# A minibinder against an alphaproteobacterial mobilization protein

The binder covered two helical stretches of its target, a mobilization protein from Alphaproteobacteria. Both offered hydrophobic side chains bordered by charged ones, mostly arginines. The 88-residue minibinder met this surface with helices 1, 3 and 4.

Target sequence: MPNLPTATAKKSPNERRAVLEAQRARLDLRIRALTAQERERSRREDARAKIILGGALLAFFRREPVAARALVPRLLPLVAERDRDLVARFFENSG

Starting binder: MSNFEKIEEIVKKIMDKEELTPEEEELFNEFKEIFEKNGFDVEDSFEGLFIFLNIVSIYDEYDLTLEELEEYVKELGEIMKEIEEENQ

Here is the predicted structure of the unmutated complex.
Amino acid sequence: MPNLPTATAKKSPNERRAVLEAQRARLDLRIRALTAQERERSRREDARAKIILGGALLAFFRREPVAARALVPRLLPLVAERDRDLVARFFENSG
Amino acid sequence: MSNFEKIEEIVKKIMDKEELTPEEEELFNEFKEIFEKNGFDVEDSFEGLFIFLNIVSIYDEYDLTLEELEEYVKELGEIMKEIEEENQ
Repeated sequence: MPNLPTATAKKSPNERRAVLEAQRARLDLRIRALTAQERERSRREDARAKIILGGALLAFFRREPVAARALVPRLLPLVAERDRDLVARFFENSG
Repeated sequence: MSNFEKIEEIVKKIMDKEELTPEEEELFNEFKEIFEKNGFDVEDSFEGLFIFLNIVSIYDEYDLTLEELEEYVKELGEIMKEIEEENQ
């Protein structure tokens, strides 16, 4: 009786295994999507953290010129070479 | 040439007191408005230009949208305001 609505219709062991494999495949795809979403969120949070920290540190150095002068020579070697001239000019002019 | 590379060249021209082309001025103003409406003085100090360039470089590096950039600049402005109030 293929059109009986009851839940008593039984599947063979091979059919039941195939249903379970399909469910597993669906869950695996969902886990991969969630993992990719988490990686994207983590990268955006890293950018946000760098913007906030960098801005706050620069504003702190403006208010603390003695601390800035003590730290800048130790920070310049860590700055990318292309940016070192700009960083040096910043502290020379801001005093 | 990326928007960051164009902005970097524009900032160098401003620091050297060179005139901008109308195209450069339009691009610079697009980003500048985001910062100035959140309390950052981009053009009138080297500190402002340096903060601006550093943040635009992060925007380019992480491929942010302008909406995300504006959100984070706004949050930075709020944090800086709170720090100033704490130190009064």

All structures and binding outcomes here are predictions from a modelled interface, not measurements. Each trial altered the best binder so far, called the working design, and was compared with it. Replacements always refer to the binder.

## From target R44 to R63

Trial 1 made I58V+L64Y+E84W. Binder I58 had packed against target A47, K50 and I51, loop residue L64 against target A47, and E84 had formed a salt bridge with target R63. After these replacements, predicted affinity was lower. No reliable bound structure emerged, so the cost could not be assigned among them.

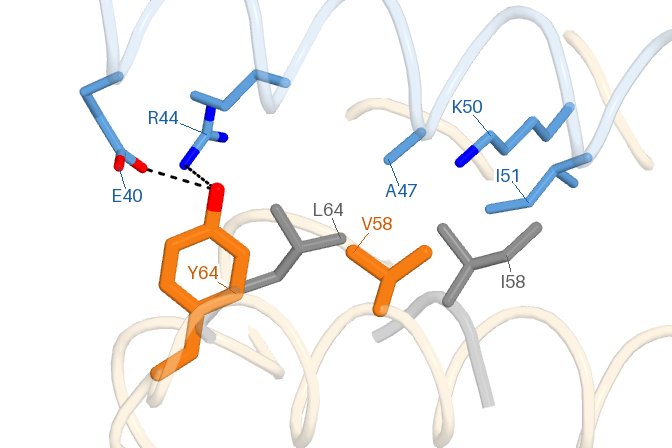
I58V and L64Y near target E40, R44, A47, K50 and I51, with old side chains gray, new ones orange and target residues blue. Each close-up shows one of several predicted models, with close polar atoms joined by dashes; the discussion ignores those that don't recur across predictions.

Trial 2 made E8G+I55L+E75P. Binder E8 had sat near the like-charged target D83, I55 had touched target I51, and E75 had paired with target R48. With these installed, the binder was expected to be inferior. Its placement became uncertain. Glycine and proline both tend to destabilize helices, a plausible but untested cause.

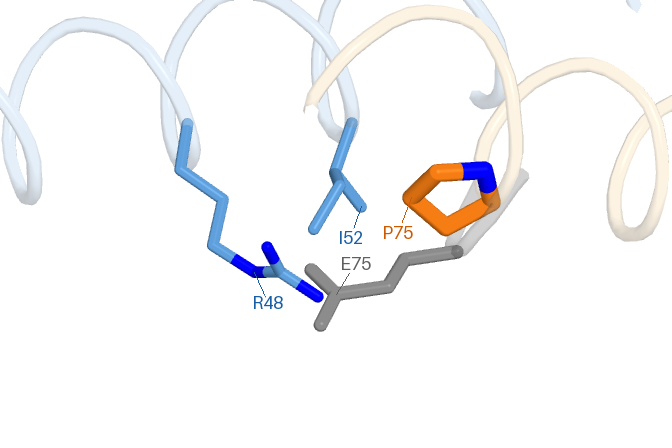
E75P beside target R48 and I52.

## Around target L86 and F90

Trial 3 made L53F in helix 3, where the leucine had only grazed target L86. The predicted consequence was strengthened binding, and this became the working design. The phenylalanine packed against target L86 and F90, while binder V11, M15 and L49 also gained contact with target F90. The larger ring probably filled a gap and drew a hydrophobic cluster together.

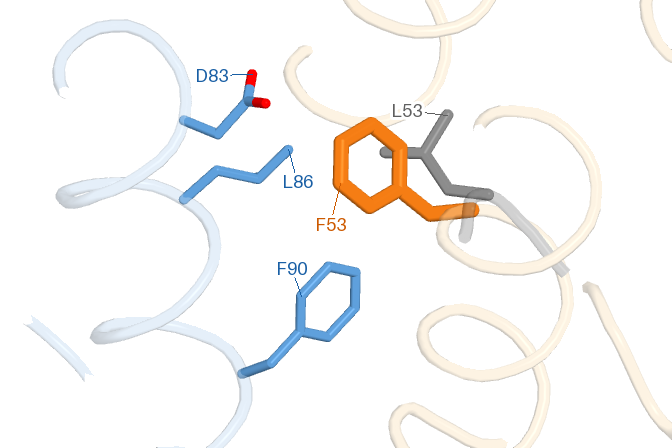
L53F with target D83, L86 and F90.

Trial 4 made F46K, also in helix 3, where the ring had rested on target N93. This binder was computed to bind more strongly than the working design and succeeded it. The lysine hydrogen-bonded to the backbone of target R89 and lay against target F90; binder E84 gained a salt bridge to target R62. A flexible chain with a polar tip may have suited this helix end better than a ring.

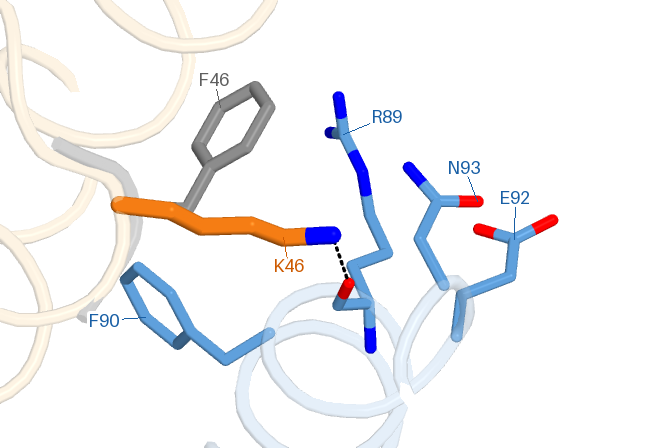
F46K among target R89, F90, E92 and N93.

Trial 5 made L49M+E68G. Binder L49 had touched target F90, and E68 had packed and paired with target R44. After the change, modelled affinity was far lower, and the complex could not be placed with confidence. Glycine removed a charge pair and may have loosened helix 4, but the methionine could also have contributed.

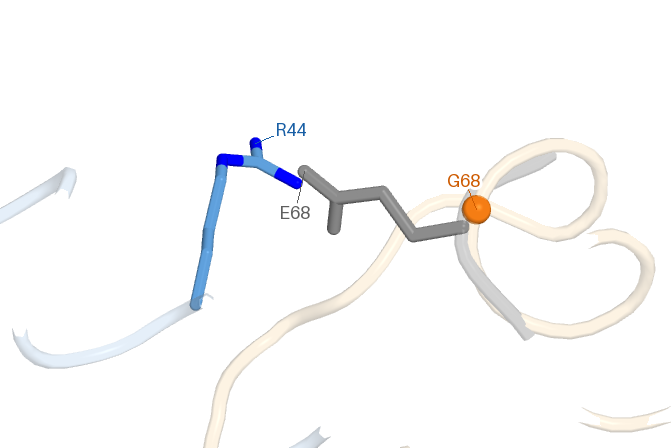
E68G beside target R44.

Trial 6 made V11I+L64V. Binder V11 had contacted target L86 and F90, and L64 had covered target A47. With both installed, the binder was predicted to be much inferior. There was no trustworthy structure from which to separate their effects.

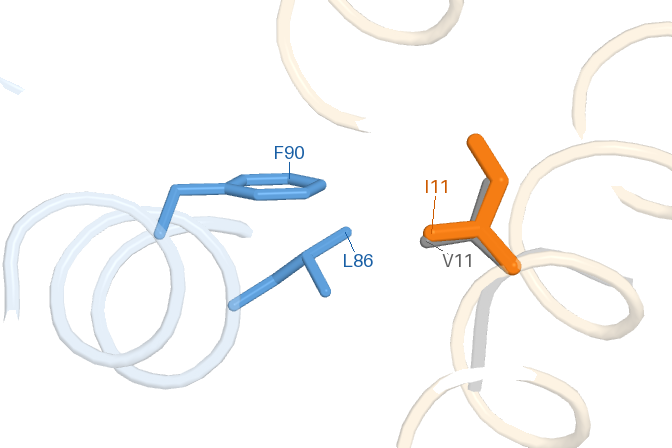
V11I with target L86 and F90.

## Target R43 to K50 and the D83 edge

Trial 7 made F53I+Y62E. Binder F53 had packed on target D83 and L86. Binder Y62 had lain across target R43, D46, A47 and K50, hydrogen-bonding to target K50 and, through backbone, to target R43. The computed consequence was greatly weakened binding, with no well-defined complex. Two aromatic rings had gone at once, and either loss might have sufficed.

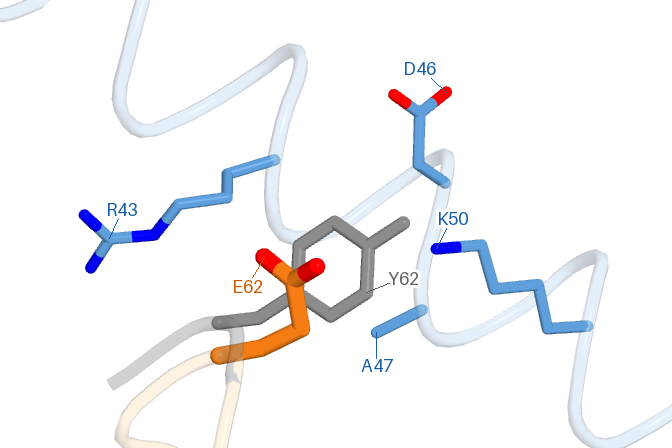
Y62E among target R43, D46, A47 and K50.

Trial 8 made E8Y+E47Y. Binder E8 had remained near target D83, and E47 had formed a salt bridge with target R62. This variant was predicted to bind about as strongly as the working design, which was retained. Binder Y8 hydrogen-bonded to target D83 and the backbone of target R82 and touched target L86, while Y47 leaned on target R62. These gains perhaps offset the loss of the salt bridge and of other contacts, including binder K46's hydrogen bond.

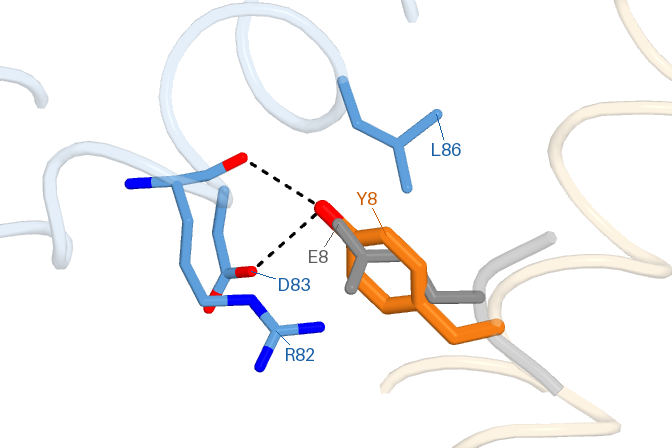
E8Y with target R82, D83 and L86.

Trial 9 made Y62D alone, removing the ring that had spanned target R43 to K50. Afterwards, predicted affinity was far lower, and no dependable binding geometry remained. This isolated the importance of position 62. Despite the basic residues nearby, a short carboxylate probably could not replace the ring's broad packing, and it may have been repelled by target D46.

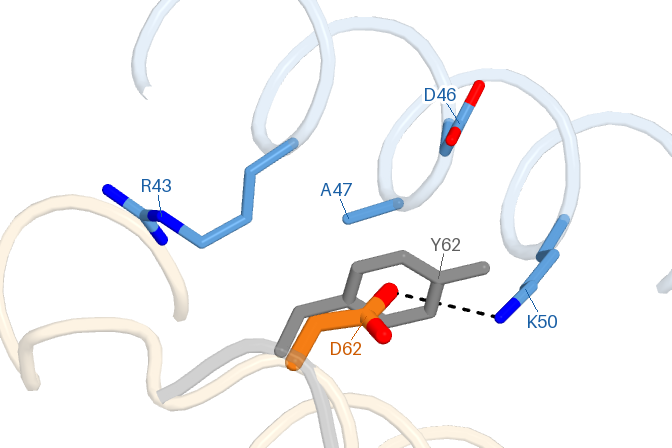
Y62D among target R43, D46, A47 and K50.

Trial 10 made Y62Q+Y72L, changing the same tyrosine and another, in helix 4, that had packed on target R48 and I51. With these installed, the binder was expected to be far inferior. Again its position was unresolved. Glutamine is neutral, so lost ring packing fitted all three variants at position 62 better than charge repulsion did, although Y72L clouded the comparison.

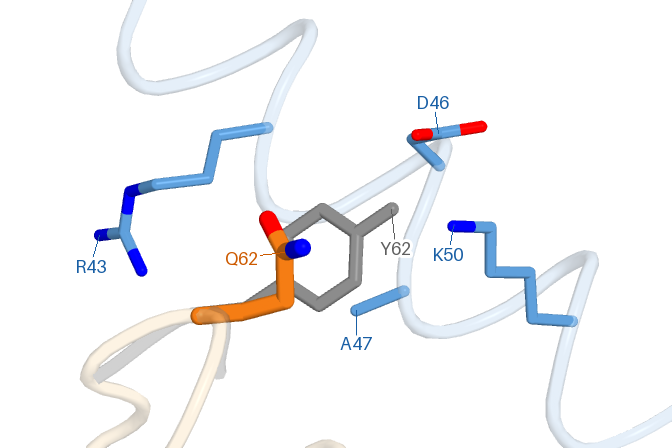
Y62Q laid onto the earlier design's pose, with target R43, D46, A47 and K50.

## Around target I51

Trial 11 made I58V+Y72N+E75D. Binder I58 had touched target A47, K50 and I51; Y72 had touched target R48 and I51; and E75 had paired with target R48 and contacted target I52. The predicted consequence was stronger binding, and all three were carried forward. Binder V58 kept target A47 and I51, N72 kept target I51, and D75 preserved the salt bridge. Contacts were mostly lost, although binder E47 gained one with target L58, so they did not explain the gain. Smaller side chains may have let the helices seat better. I58V had also appeared in trial 1, so it was evidently not harmful in every setting.

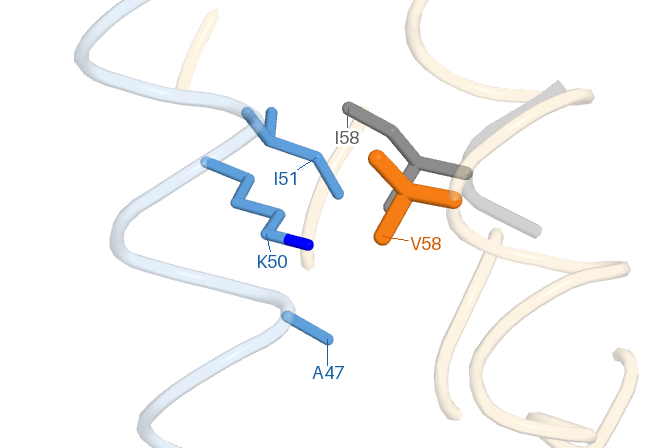
I58V with target A47, K50 and I51.

Trial 12 made I55F in helix 3, where the isoleucine had packed directly on target I51. This binder was computed to bind far more weakly than the working design. No convincing complex formed, suggesting that there was too little room for a ring.

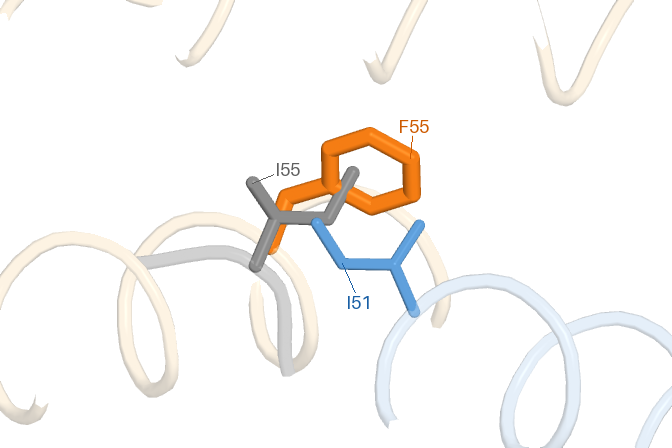
I55F facing target I51.

Trial 13 made E68W+M80N in helix 4. Binder E68 had by now paired with target R43, touched target R44 and sat near the like-charged target E40; M80 had covered target G55. After both replacements, modelled affinity was lower. The tryptophan spread over target R44, A47 and I51, but the asparagine made no lasting contact, and binder D63 and L64 lost their hold on target R43 and A47. New hydrogen bonds from binder N54 and N72 apparently did not compensate.

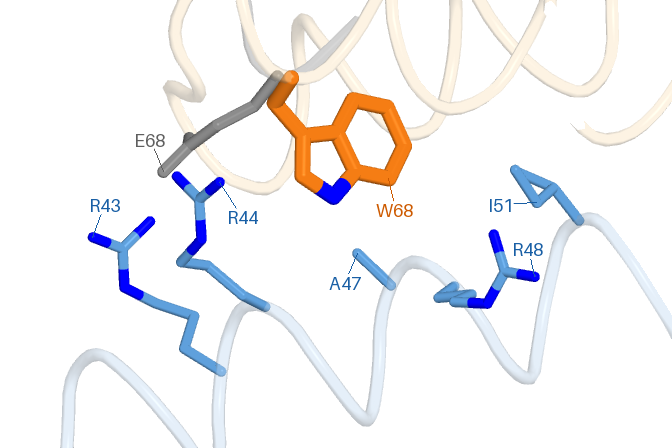
E68W with target R43, R44, A47, R48 and I51.

## Where binder helices 1 and 4 met the target

Trial 14 made E8V. The glutamate, still near target D83, had by this stage formed a salt bridge with target R82. With valine installed, the binder was predicted to be much inferior. The valine scarcely reached target L86, and binder I51 lost contact with target L58. Since tyrosine had been tolerated in trial 8, this position probably needed reach and a polar tip more than negative charge itself.

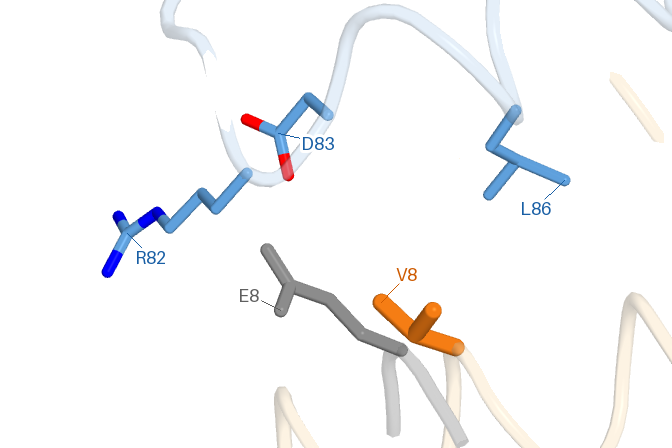
E8V near target R82, D83 and L86.

Trial 15 made M80W, where the methionine had lain over target G55. The computed consequence was roughly preserved binding, and the working design stood. The tryptophan covered target G55, L58 and A59. There seemed to be room for bulk here, but the wider contact brought no clear benefit.

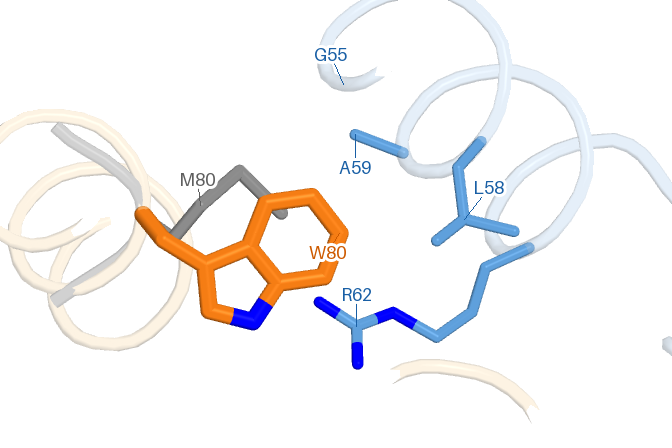
M80W with target G55, L58, A59 and R62.

Trial 16 made N38Q+I79V. Binder N38, in helix 2, had made no persistent target contact, and I79 had touched target I52. This variant was expected to bind about as well as the working design and was not adopted. The glutamine stayed clear of the target and the valine still reached target I52, consistent with so little change.

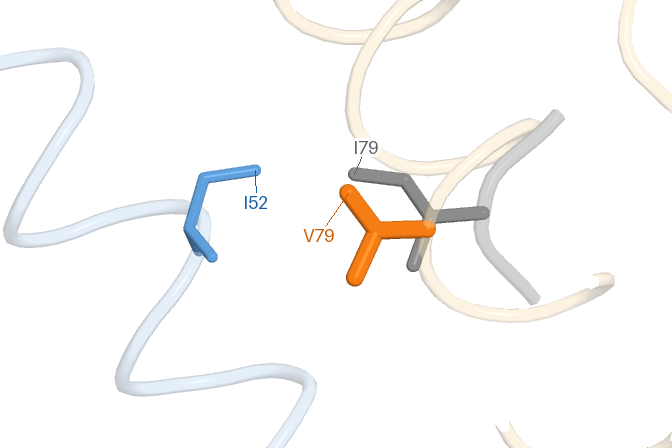
I79V beside target I52.

Trial 17 made V11I+I55V. Binder V11 had packed on target L86 and F90, and I55 on target I51. After these replacements, predicted affinity was higher, and both were kept. Each residue retained its partners, while binder F53 gained contacts with target D83 and V87. Slightly more bulk in one patch and less in the other may have improved the fit, though neither replacement was tested alone. The result also shifted suspicion for trial 6 toward L64V.

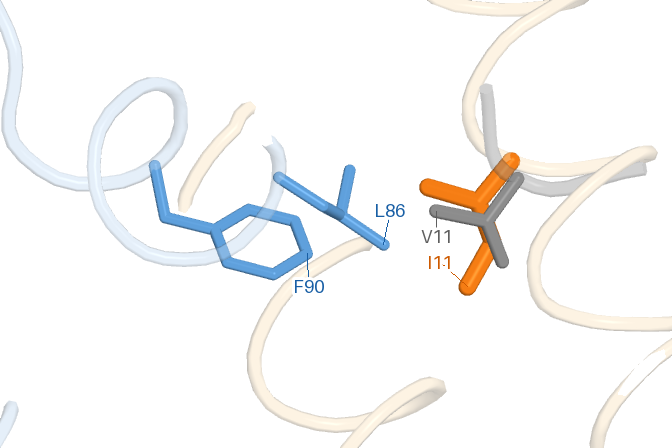
V11I with target L86 and F90.

## The whole interface

The best design came from trial 17 and carried V11I+F46K+L53F+I55V+I58V+Y72N+E75D. It was predicted to bind far better than the start, with a confidently modelled interface.

Final binder: MSNFEKIEEIIKKIMDKEELTPEEEELFNEFKEIFEKNGFDVEDSKEGLFIFFNVVSVYDEYDLTLEELEENVKDLGEIMKEIEEENQ

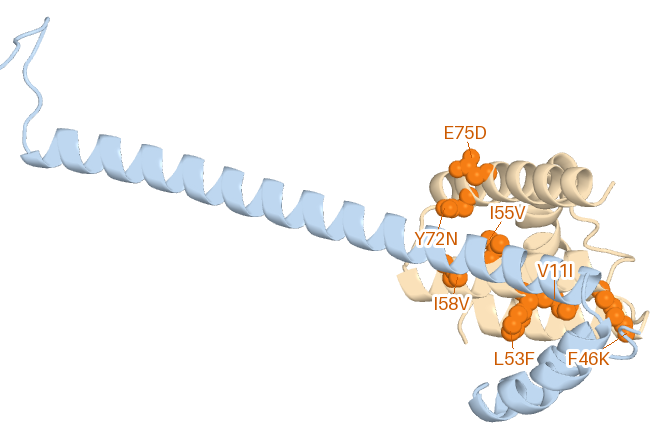
The final complex, with the target pale blue, the binder pale orange and side chains that differ from the start as orange spheres.

The predictions favored a hydrophobic cluster around target L86 and F90, built from binder F53 with I11, M15, L49 and F50. Lysine was preferred to phenylalanine at the neighboring position 46. At the other end, they favored tyrosine at binder position 62, lying across target R43 to K50. Between these patches, target A47 and I51 suited compact side chains, with valines at binder positions 55 and 58 and asparagine at 72, although these were adopted only in combinations.

Around the rim, acidic binder residues met target arginines: E8 with R82, D16 with R89, E68 with R43, D75 with R48, and E47 and E84 with R62. Binder position 8 appeared to need a long side chain with a polar end, while 79 and 80 allowed some variation.

The predictions argued most clearly against aspartate at binder position 62, phenylalanine at 55 and valine at 8. Replacing binder L64 or E68, or putting glycine or proline in a helix, occurred only in combinations that lowered predicted affinity, so those cautions are less certain.